The target is a DUF3836 domain-containing protein from Bacteroidaceae, or possibly one domain of it: MKATNLFKALAFSVLTLVSALNTEAKAQDNFITNDEVKNNLVVSRTIYKLDGNYLHNHIRYEFAYDEQNRLICKTANKWDGTSDKWEPYFQMTYRYEAGEIIMNYARWNESNHSYSKDMQQSVYALDEDNTPVVCQTVDKTVSMAEHK

The starting binder is a nanobody (VHH): EVQLLESGGGLVQPGGSLRLSCAASGRISSNYYIGWFRQAPGKGREFVATIRWSSGRTYYGDSVKGRFTISRDNSKNTAYLQMNSLRAEDTAVYYCAALLDDFLSAFWPDGYDYWGQGTQVTVSS

The predicted pose of the binder on its target:
């Protein structure tokens, strides 16, 4: 439970196998979420926005995991209602080091069709219950606090 | 499945205080983070504070640390942001947001799943 708790706390939405392919959306709130689950891991999450009586595509996440079922990539797409297409939005990538998780955030840059160079990095320290206790964000541009 | 409604914004003098509320309707599980973000005109959304619902553990942005306090009232399904020692630079639309059990996204506005409509806070003499 301890080592897997680190990864399950991050993967979280370890859902039942019954929702492995599709989860039926609940239609009552401003936001409705539909998860696709494979092997008890959420591999895709679509978020819809309710606007009056209309349900609109909003954000879709795709999740990638390593062989220990730890989240290593969260890719976000945003719905563009003008073009009726999902467009790249941002990507978060995760590395696991002794007692730490290092997350890099990259925003999609439409001009060069790639995720930007990571402008910010977050380093998470975990306690003995695999709960984050310290987070330090490091700006990758010039900063006097880069060691923190 | 979650609907968030912010309230408590308004006009306040520098050095003053406000308390924002984020009432959630629908189900908030113990695995949620409820966070506050703010957006000044012409800027991106900035992380203000977040709370893990189950443990009550809190996290703050550097610009508000020591002045703002996030809390929750489980019986009312509501999170609060107490804002003290307000400054002109705190002027923004404040948004409440909810995130299902993904601490690694908890400091990034783009990572949050559900958003409120926002409440204006203006700090002006």
């Amino acid at each position: 439970m301890k080592a897997t708790n680190l990864f399950k706390a991050l993967a979280f939405s370890v859902l039942t196998l019954v929702s492995a392919l599709n989860t039926e959306a609940k239609a009552q709130d401003n936001f409705i979420t539909n998860d696709e689950v494979k092997n008890n891991l959420v591999v895709s999450r679509t978020i819809y926005k309710l606007d009056g009586n209309y349900l609109h595509n909003h954000i879709r996440y795709e999740f990638a995991y390593d062989e220990q079922n730890r989240l290593i990539c969260k890719t976000a797409n945003k719905w563009d209602g003008t073009s009726d297409k999902w467009e790249p939005y941002f990507q978060m990538t995760y590395r696991y080091e002794a007692g730490e998780i290092i997350m890099n955030y990259a925003r999609w840059n439409e001009s060069n069709h790639s995720y930007s160079k990571d402008m910010q990095q977050s380093v998470y320290a975990l306690d003995e219950d695999n709960t984050p206790v310290v987070c330090q964000t490091v700006d990758k541009t010039v900063s006097m606090a880069e060691h923190k | 499945e979650v609907q968030l409604l912010e309230s408590g914004g308004g006009l306040v003098q520098p050095g003053g205080s406000l308390r924002l509320s984020c009432a959630a309707s629908g189900r908030i599980s113990s695995n949620y983070y409820i966070g506050w973000f703010r957006q000044a005109p012409g800027k991106g959304r900035e992380f203000v504070a977040t709370i893990r619902w189950s443990s009550g553990r809190t996290y703050y942005g550097d610009s508000v640390k020591g002045r703002f306090t996030i809390s929750r009232d489980n019986s009312k399904n509501t999170a609060y942001l107490q804002m003290n020692s307000l400054r002109a630079e705190d002027t923004a639309v404040y948004y409440c947001a909810a995130l299902l059990d993904d601490f690694l996204s908890a400091f990034w506005p783009d990572g949050y799943d559900y958003w409120g409509q926002g409440t204006q806070v203006t700090v002006s003499s």

The site lies mainly on the target's strands, where aromatic and aliphatic residues such as Ile47, Tyr61, Met92, Met103 and Tyr124 mix with the basic Arg45, Lys74 and Arg107. Target loops contribute residues including Phe31 and Pro132. Both chains are numbered sequentially, without an antibody scheme, and all edits are to the binder. Every structure and binding outcome here is a computational prediction, with no assay behind it. Each variant is built on and compared with the baseline, the best design so far.

Variant 1 combines Asp101Lys, Tyr112Lys and Asp113Pro in CDR3 and is predicted to weaken binding. The loop loses two acids and an aromatic ring while gaining positive charge and a backbone constraint. Neither this variant nor the starting design can be placed reliably on the target, so contacts offer no explanation.

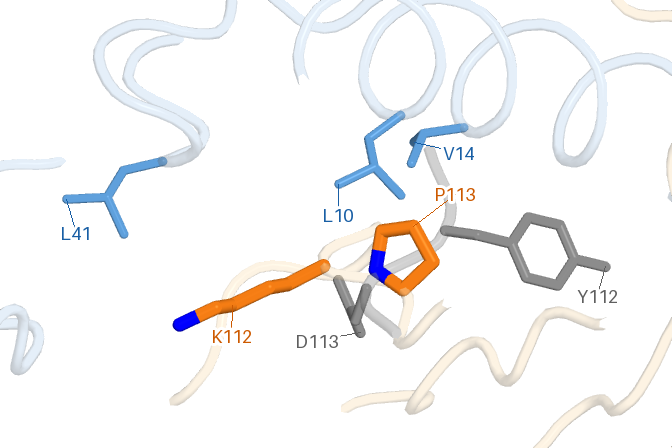
Asp113Pro and Tyr112Lys (old side chains gray, new orange) with target Leu10, Val14 and Leu41 (blue), the old binder overlaid on the new pose. Only one of the repeated predictions is pictured each time, with dashes for its possible hydrogen bonds; only those that persist from model to model count as bonds in the text.

Variant 2, Arg57Lys in CDR2, is expected to leave affinity essentially unchanged. The exchange preserves positive charge, and the binding mode remains uncertain.

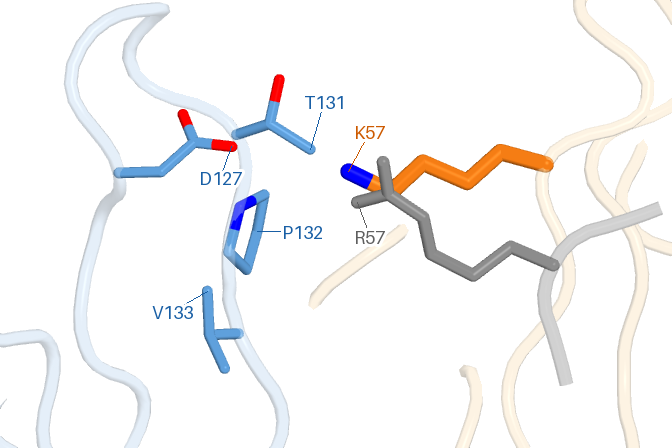
Arg57Lys with target Asp127, Thr131, Pro132 and Val133.

Asp101Gly, Phe107Val and Tyr114Lys together make variant 3, which is expected to reduce affinity. CDR3 gives up an acid and two aromatic rings, but with no dependable model of the complex, the loss cannot be traced to any one.

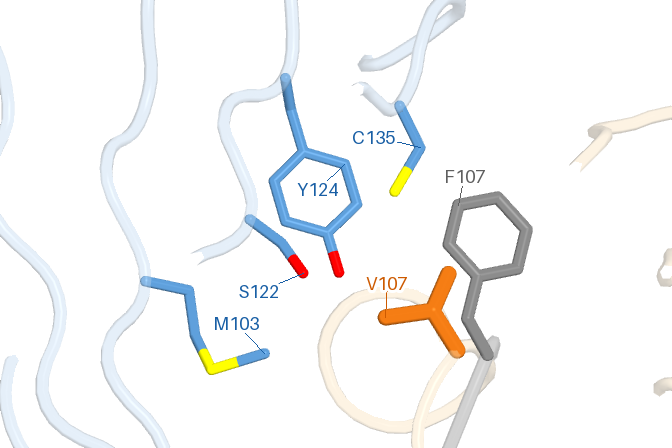
Phe107Val with target Met103, Ser122, Tyr124 and Cys135.

In variant 4, Asp110Leu is predicted to weaken binding. A hydrophobic group replaces a CDR3 carboxylate, and the partners of both are uncertain at this stage.

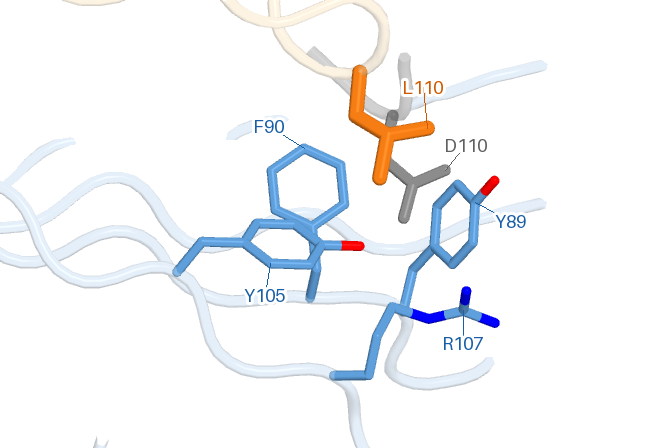
Asp110Leu with target Tyr89, Phe90, Tyr105 and Arg107.

Variant 5 carries the neighbouring edit Gly111Glu and is expected to reduce affinity. Replacing glycine adds charge here and may restrict the loop's shape, although no trustworthy pose confirms a cause.

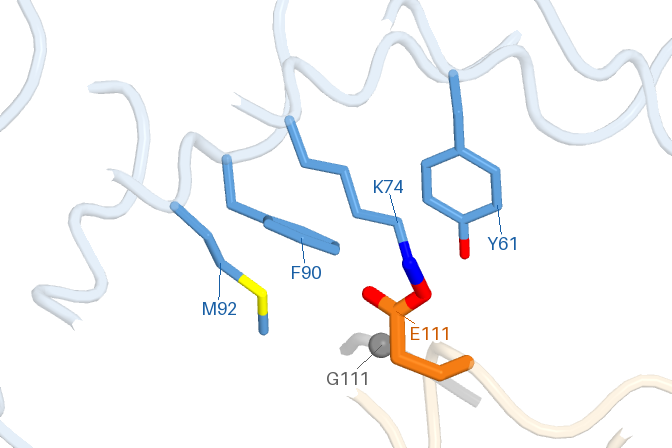
Gly111Glu with target Tyr61, Lys74, Phe90 and Met92.

Asp110Ser, variant 6, is predicted to weaken binding, again with uncertain placement. Since both a hydrophobic and a small polar replacement fare poorly, the aspartate's charge may matter. The starting design remains the baseline.

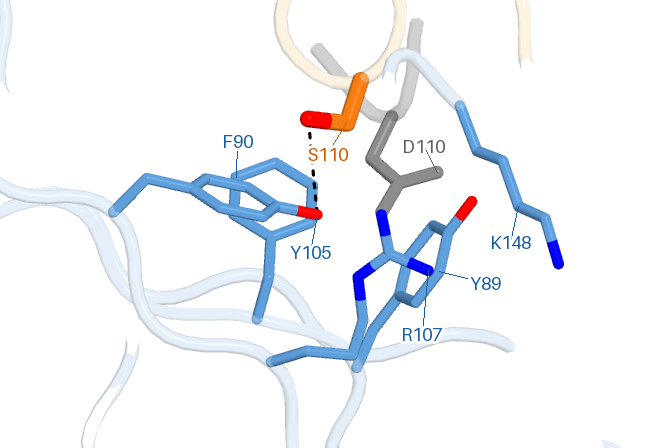
Asp110Ser with target Tyr89, Phe90, Tyr105 and Arg107.

Variant 7 introduces Tyr112Trp in CDR3 and is expected to enhance affinity greatly. The complex now has a credible pose, yet the tryptophan only grazes target Tyr61. So slight a contact hardly explains the gain, and the larger ring may instead influence the loop's conformation. This variant becomes the baseline.

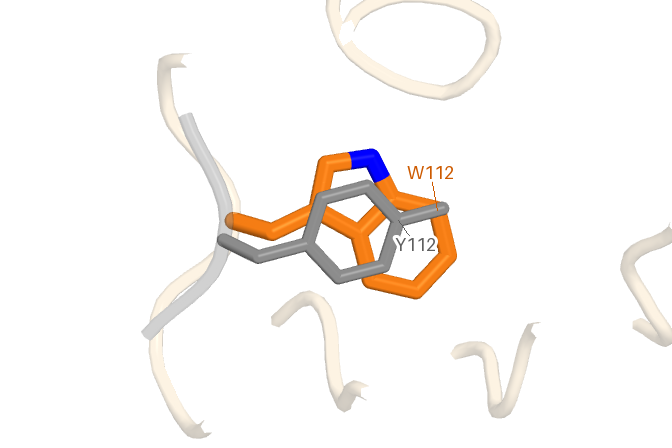
Tyr112Trp, with no target residue near enough to draw.

In variant 8, the CDR2 edit Arg52Ser is predicted to strengthen binding. The arginine has only marginal contact with target Thr131, and the serine has no persistent partner. Elsewhere, binder Asp110 gains a salt bridge to target Arg107 and binder Gln117 gains a hydrogen bond to the backbone of target Ala27, while the backbone of binder Gly111 loses its hydrogen bond to target Tyr61. The benefit therefore appears indirect. Ser52 is carried forward.

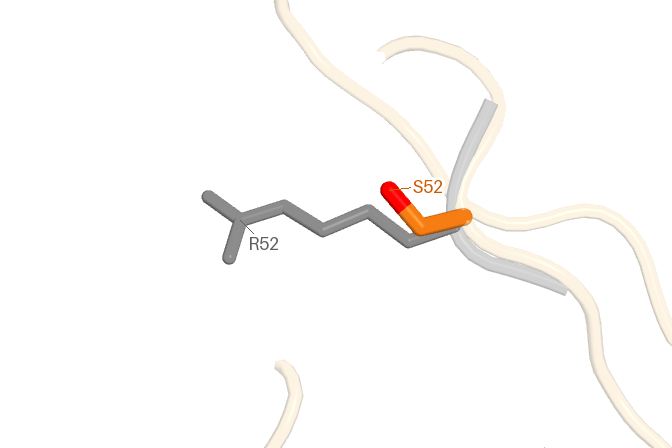
Arg52Ser, with the old binder overlaid on the new pose and no target residue within drawing range.

Variant 9 combines Trp108Ile, the reversion Trp112Tyr and Asp113Glu, all in CDR3, and is predicted to strengthen binding substantially. Binder Trp108 lies against target Met92, Met103, Tyr105 and Gln120 and hydrogen-bonds to target Ser122. Isoleucine gives up that bond but keeps the same packing partners, and its compact branched shape plausibly suits the pliable methionines. The restored Tyr112 makes no lasting target contact.

At binder position 113, aspartate touches only target Ile47. Glutamate, one methylene longer, rests against target Ile47, Ile59 and Tyr61, hydrogen-bonds to that tyrosine, and bonds through its backbone to target His58. The pose also shifts: binder Tyr32 meets target Phe31, and binder Tyr114 hydrogen-bonds to the backbone of target Tyr48, while the binder's first three residues lose contacts with target Asn30 and Phe31. Glutamate's reach is an attractive explanation, but the individual contributions cannot be separated. All three edits enter the baseline.

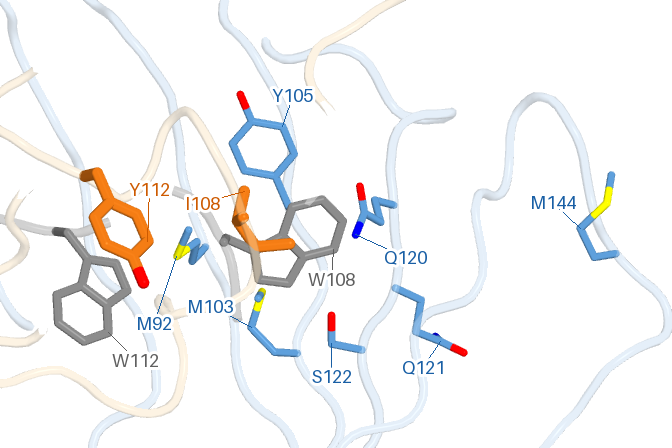
Trp108Ile and Trp112Tyr with target residues including Met92, Met103, Tyr105, Gln120 and Ser122.

Variant 10, Ile108Phe, is expected to reduce affinity sharply. The isoleucine's packing around target Met92 and Met103 gives way to a complex with no reliable pose. A rigid phenyl ring may fit poorly in this arrangement, though size alone is an incomplete explanation, since tryptophan occupies the same patch in the previous baseline.

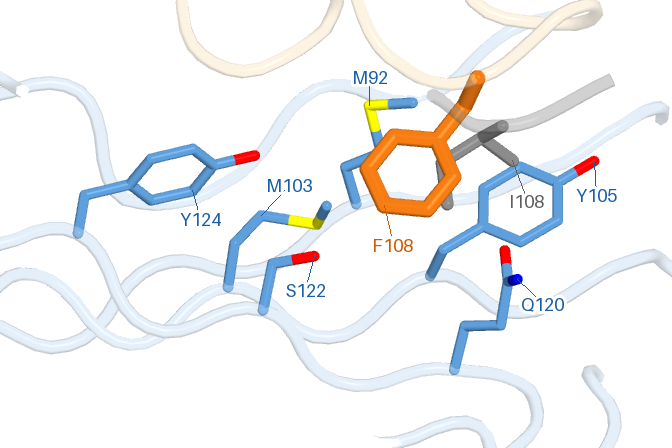
Ile108Phe with target Met92, Met103, Tyr105, Gln120, Ser122 and Tyr124.

With Ser52Arg and Ser54Gly in CDR2 and Leu100Gly in CDR3, variant 11 shows little change in predicted binding. Neither CDR2 position engages the target steadily, before or after. Glycine removes the leucine's packing against target Thr33 and Arg45, while binder Ala98 gains contact with target Phe31, possibly in compensation. The baseline is retained.

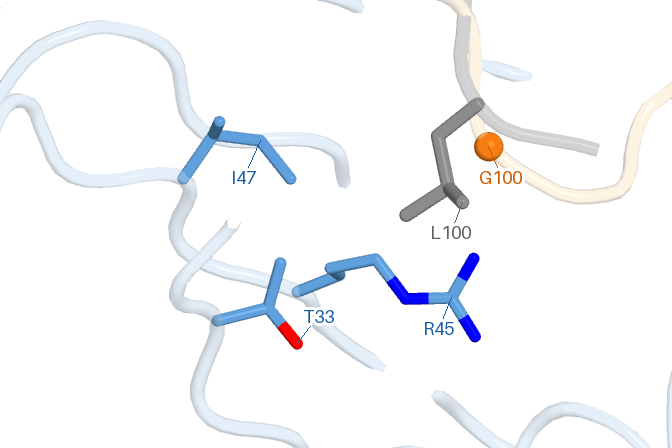
Leu100Gly with target Thr33, Arg45 and Ile47.

Tyr32Ile in CDR1, variant 12, is predicted to weaken binding markedly. The tyrosine ring rests on target Phe31, whereas isoleucine finds no stable partner and the binder moves. Binder Glu113 loses target His58 and Ile59, and binder Asp110 loses target Tyr89. New salt bridges from Glu113 to target Arg45 and Lys74, and a hydrogen bond from binder Ser105 to target Tyr94, apparently fail to compensate. In this background, the aromatic pairing may help hold the pose.

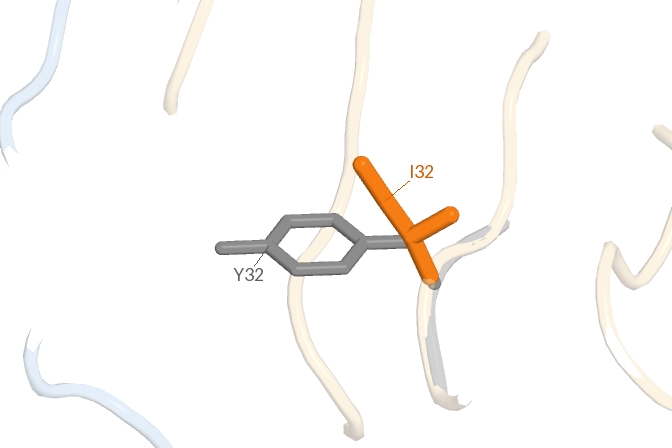
Tyr32Ile, with the old binder overlaid on the new pose and no target residue close enough to show.

In variant 13, Leu104Val in CDR3 is expected to reduce affinity greatly. The leucine nestles among target Tyr94, Ile101, Tyr124 and Pro132, with its backbone hydrogen-bonded to Tyr124. With valine, the binder can no longer be positioned with confidence. Valine is shorter and branches nearer the backbone, so it probably cannot fill this hydrophobic patch.

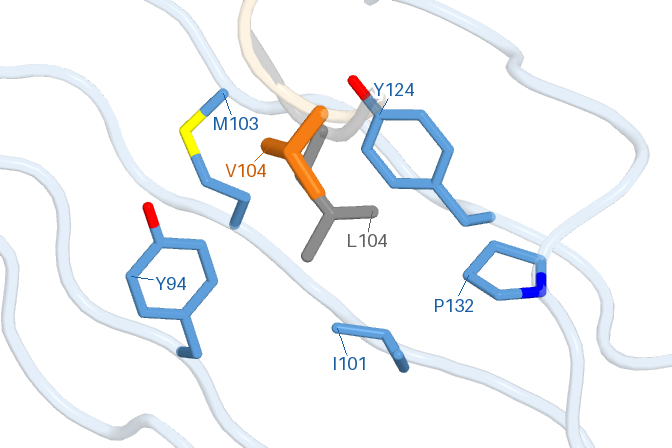
Leu104Val overlaid on the earlier design's pose, with target Tyr94, Ile101, Met103, Tyr124 and Pro132.

Variant 14 makes the reversion Ser52Arg alone and is predicted to bind about as well as the baseline. Neither residue contacts the target consistently, although binder Phe103 gains packing against target Val133. Serine's earlier advantage thus seems to depend on context. The baseline keeps Ser52.

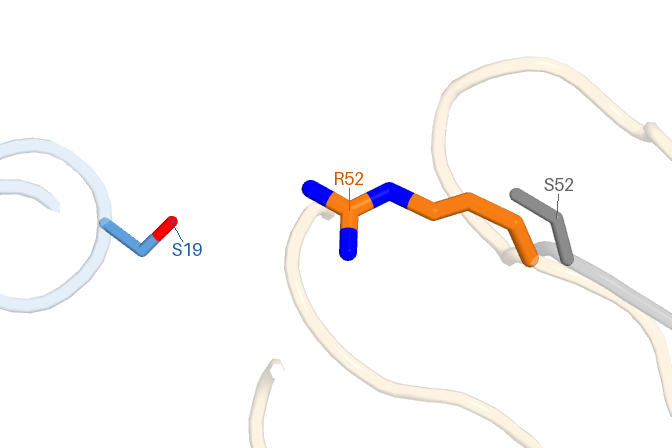
Ser52Arg with target Ser19.

Variant 15 joins Tyr32Ile, Ser52Arg and Leu100Gly, and its expected affinity is roughly unchanged. Here isoleucine preserves the tyrosine's contact with target Phe31, which binder Ala98 also meets. Binder Gly100 lacks the leucine's packing on target Thr33 and Arg45 and merely brushes that phenylalanine. The accompanying edits appear to offset the cost of Tyr32Ile, perhaps by allowing this region to repack. None is carried forward.

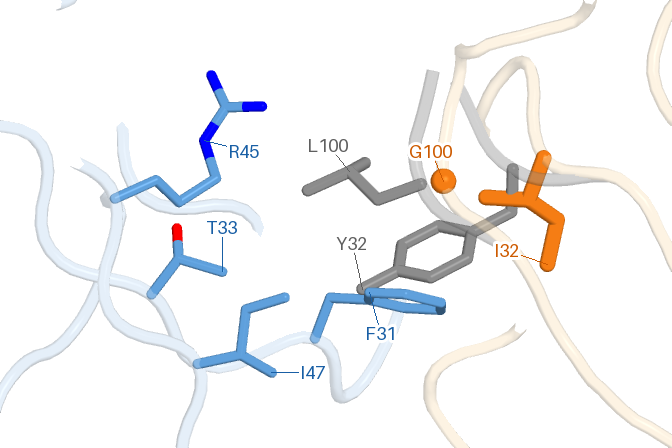
Leu100Gly and Tyr32Ile with target Phe31, Thr33, Arg45 and Ile47.

Leu100Gly alone, variant 16, is predicted to weaken binding severely. Packing against target Thr33 and Arg45 disappears and the pose shifts, separating binder Tyr32, Asp110 and Glu113 from their contacts with target Phe31, Tyr89 and His58, respectively. Binder Val2 and Gln3 return to target Phe31 and Asn30, and the backbone of binder Gly111 bonds to target Lys74. Both variants that tolerate Gly100 also carry Arg52, which suggests compensation, but that arginine has no steady target contact to explain it.

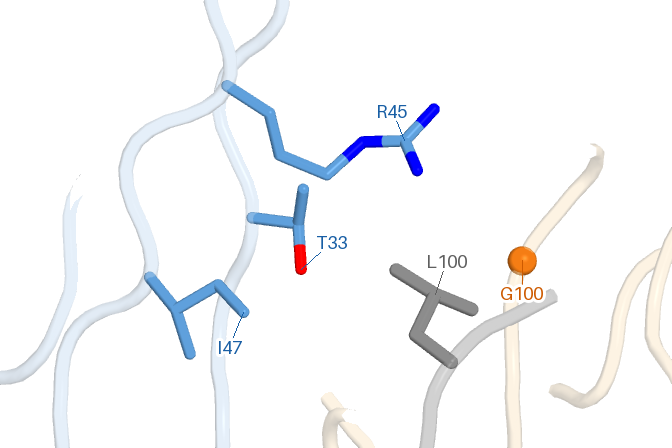
Leu100Gly with target Thr33, Arg45 and Ile47.

Variant 17 introduces Tyr114Glu in CDR3 and is expected to reduce affinity. The tyrosine lies against target Phe31, Ile47 and Tyr48 and hydrogen-bonds to the Tyr48 backbone. Of these, glutamate keeps only Phe31, adding a salt bridge to target Lys49, while binder Leu100 loses contact with target Arg45. The new charge pair seems a poor exchange for the ring's packing and hydrogen bond.

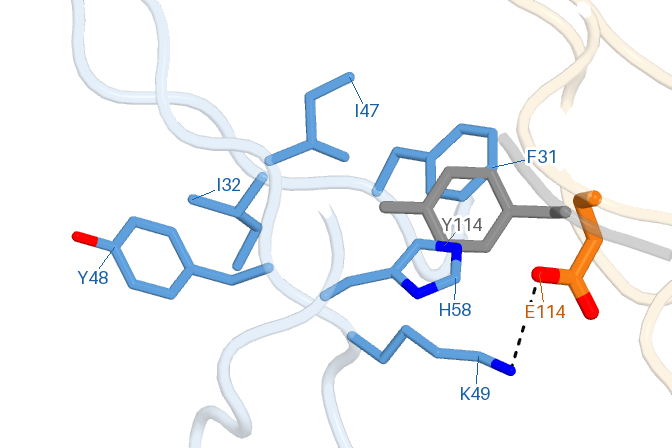
Tyr114Glu with target Phe31, Ile32, Ile47, Tyr48, Lys49 and His58.

The best design overall is variant 9, which differs from the start by Arg52Ser, Trp108Ile and Asp113Glu. Its interface is modelled with confidence, and it is predicted to bind far more strongly than the starting nanobody.

Its sequence is: EVQLLESGGGLVQPGGSLRLSCAASGRISSNYYIGWFRQAPGKGREFVATISWSSGRTYYGDSVKGRFTISRDNSKNTAYLQMNSLRAEDTAVYYCAALLDDFLSAFIPDGYEYWGQGTQVTVSS

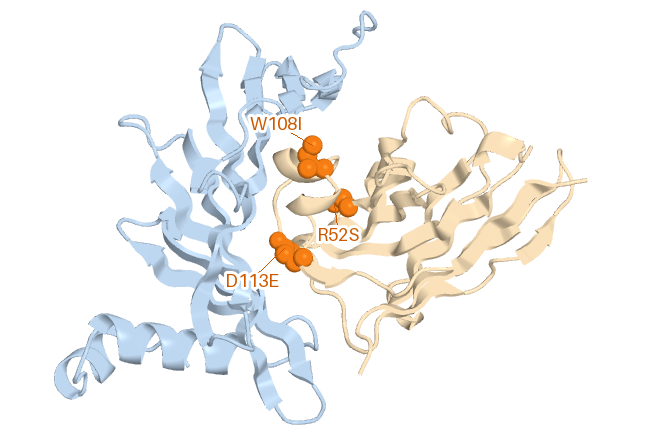
The final complex, with the target pale blue, the binder pale orange and side chains that differ from the start as orange spheres.

The predictions favor a binder whose CDR3 covers the target's strands with well-fitted hydrophobic side chains. Leucine at binder position 104 suits the patch around target Tyr94 and Tyr124, and isoleucine at 108 suits target Met92 and Met103. Binder Phe103 and Phe107 add packing against target Tyr124, though neither is edited alone. Acidic residues supply polar contacts: binder Asp102 and Asp110 pair with target Lys74 and Arg107, respectively, and binder Glu113 reaches target Tyr61. Around target Phe31, the models favor tyrosines at binder positions 32 and 114, with binder Leu100 covering nearby target Thr33 and Arg45.

The same predictions argue against shortening binder Leu104, placing phenylalanine at 108, removing the charge at 110 or trading Tyr114 for an acid. Tyr32Ile and Leu100Gly are each costly alone and are tolerated only in combinations that include Arg52, so edits at these positions are best judged in the context of the whole sequence.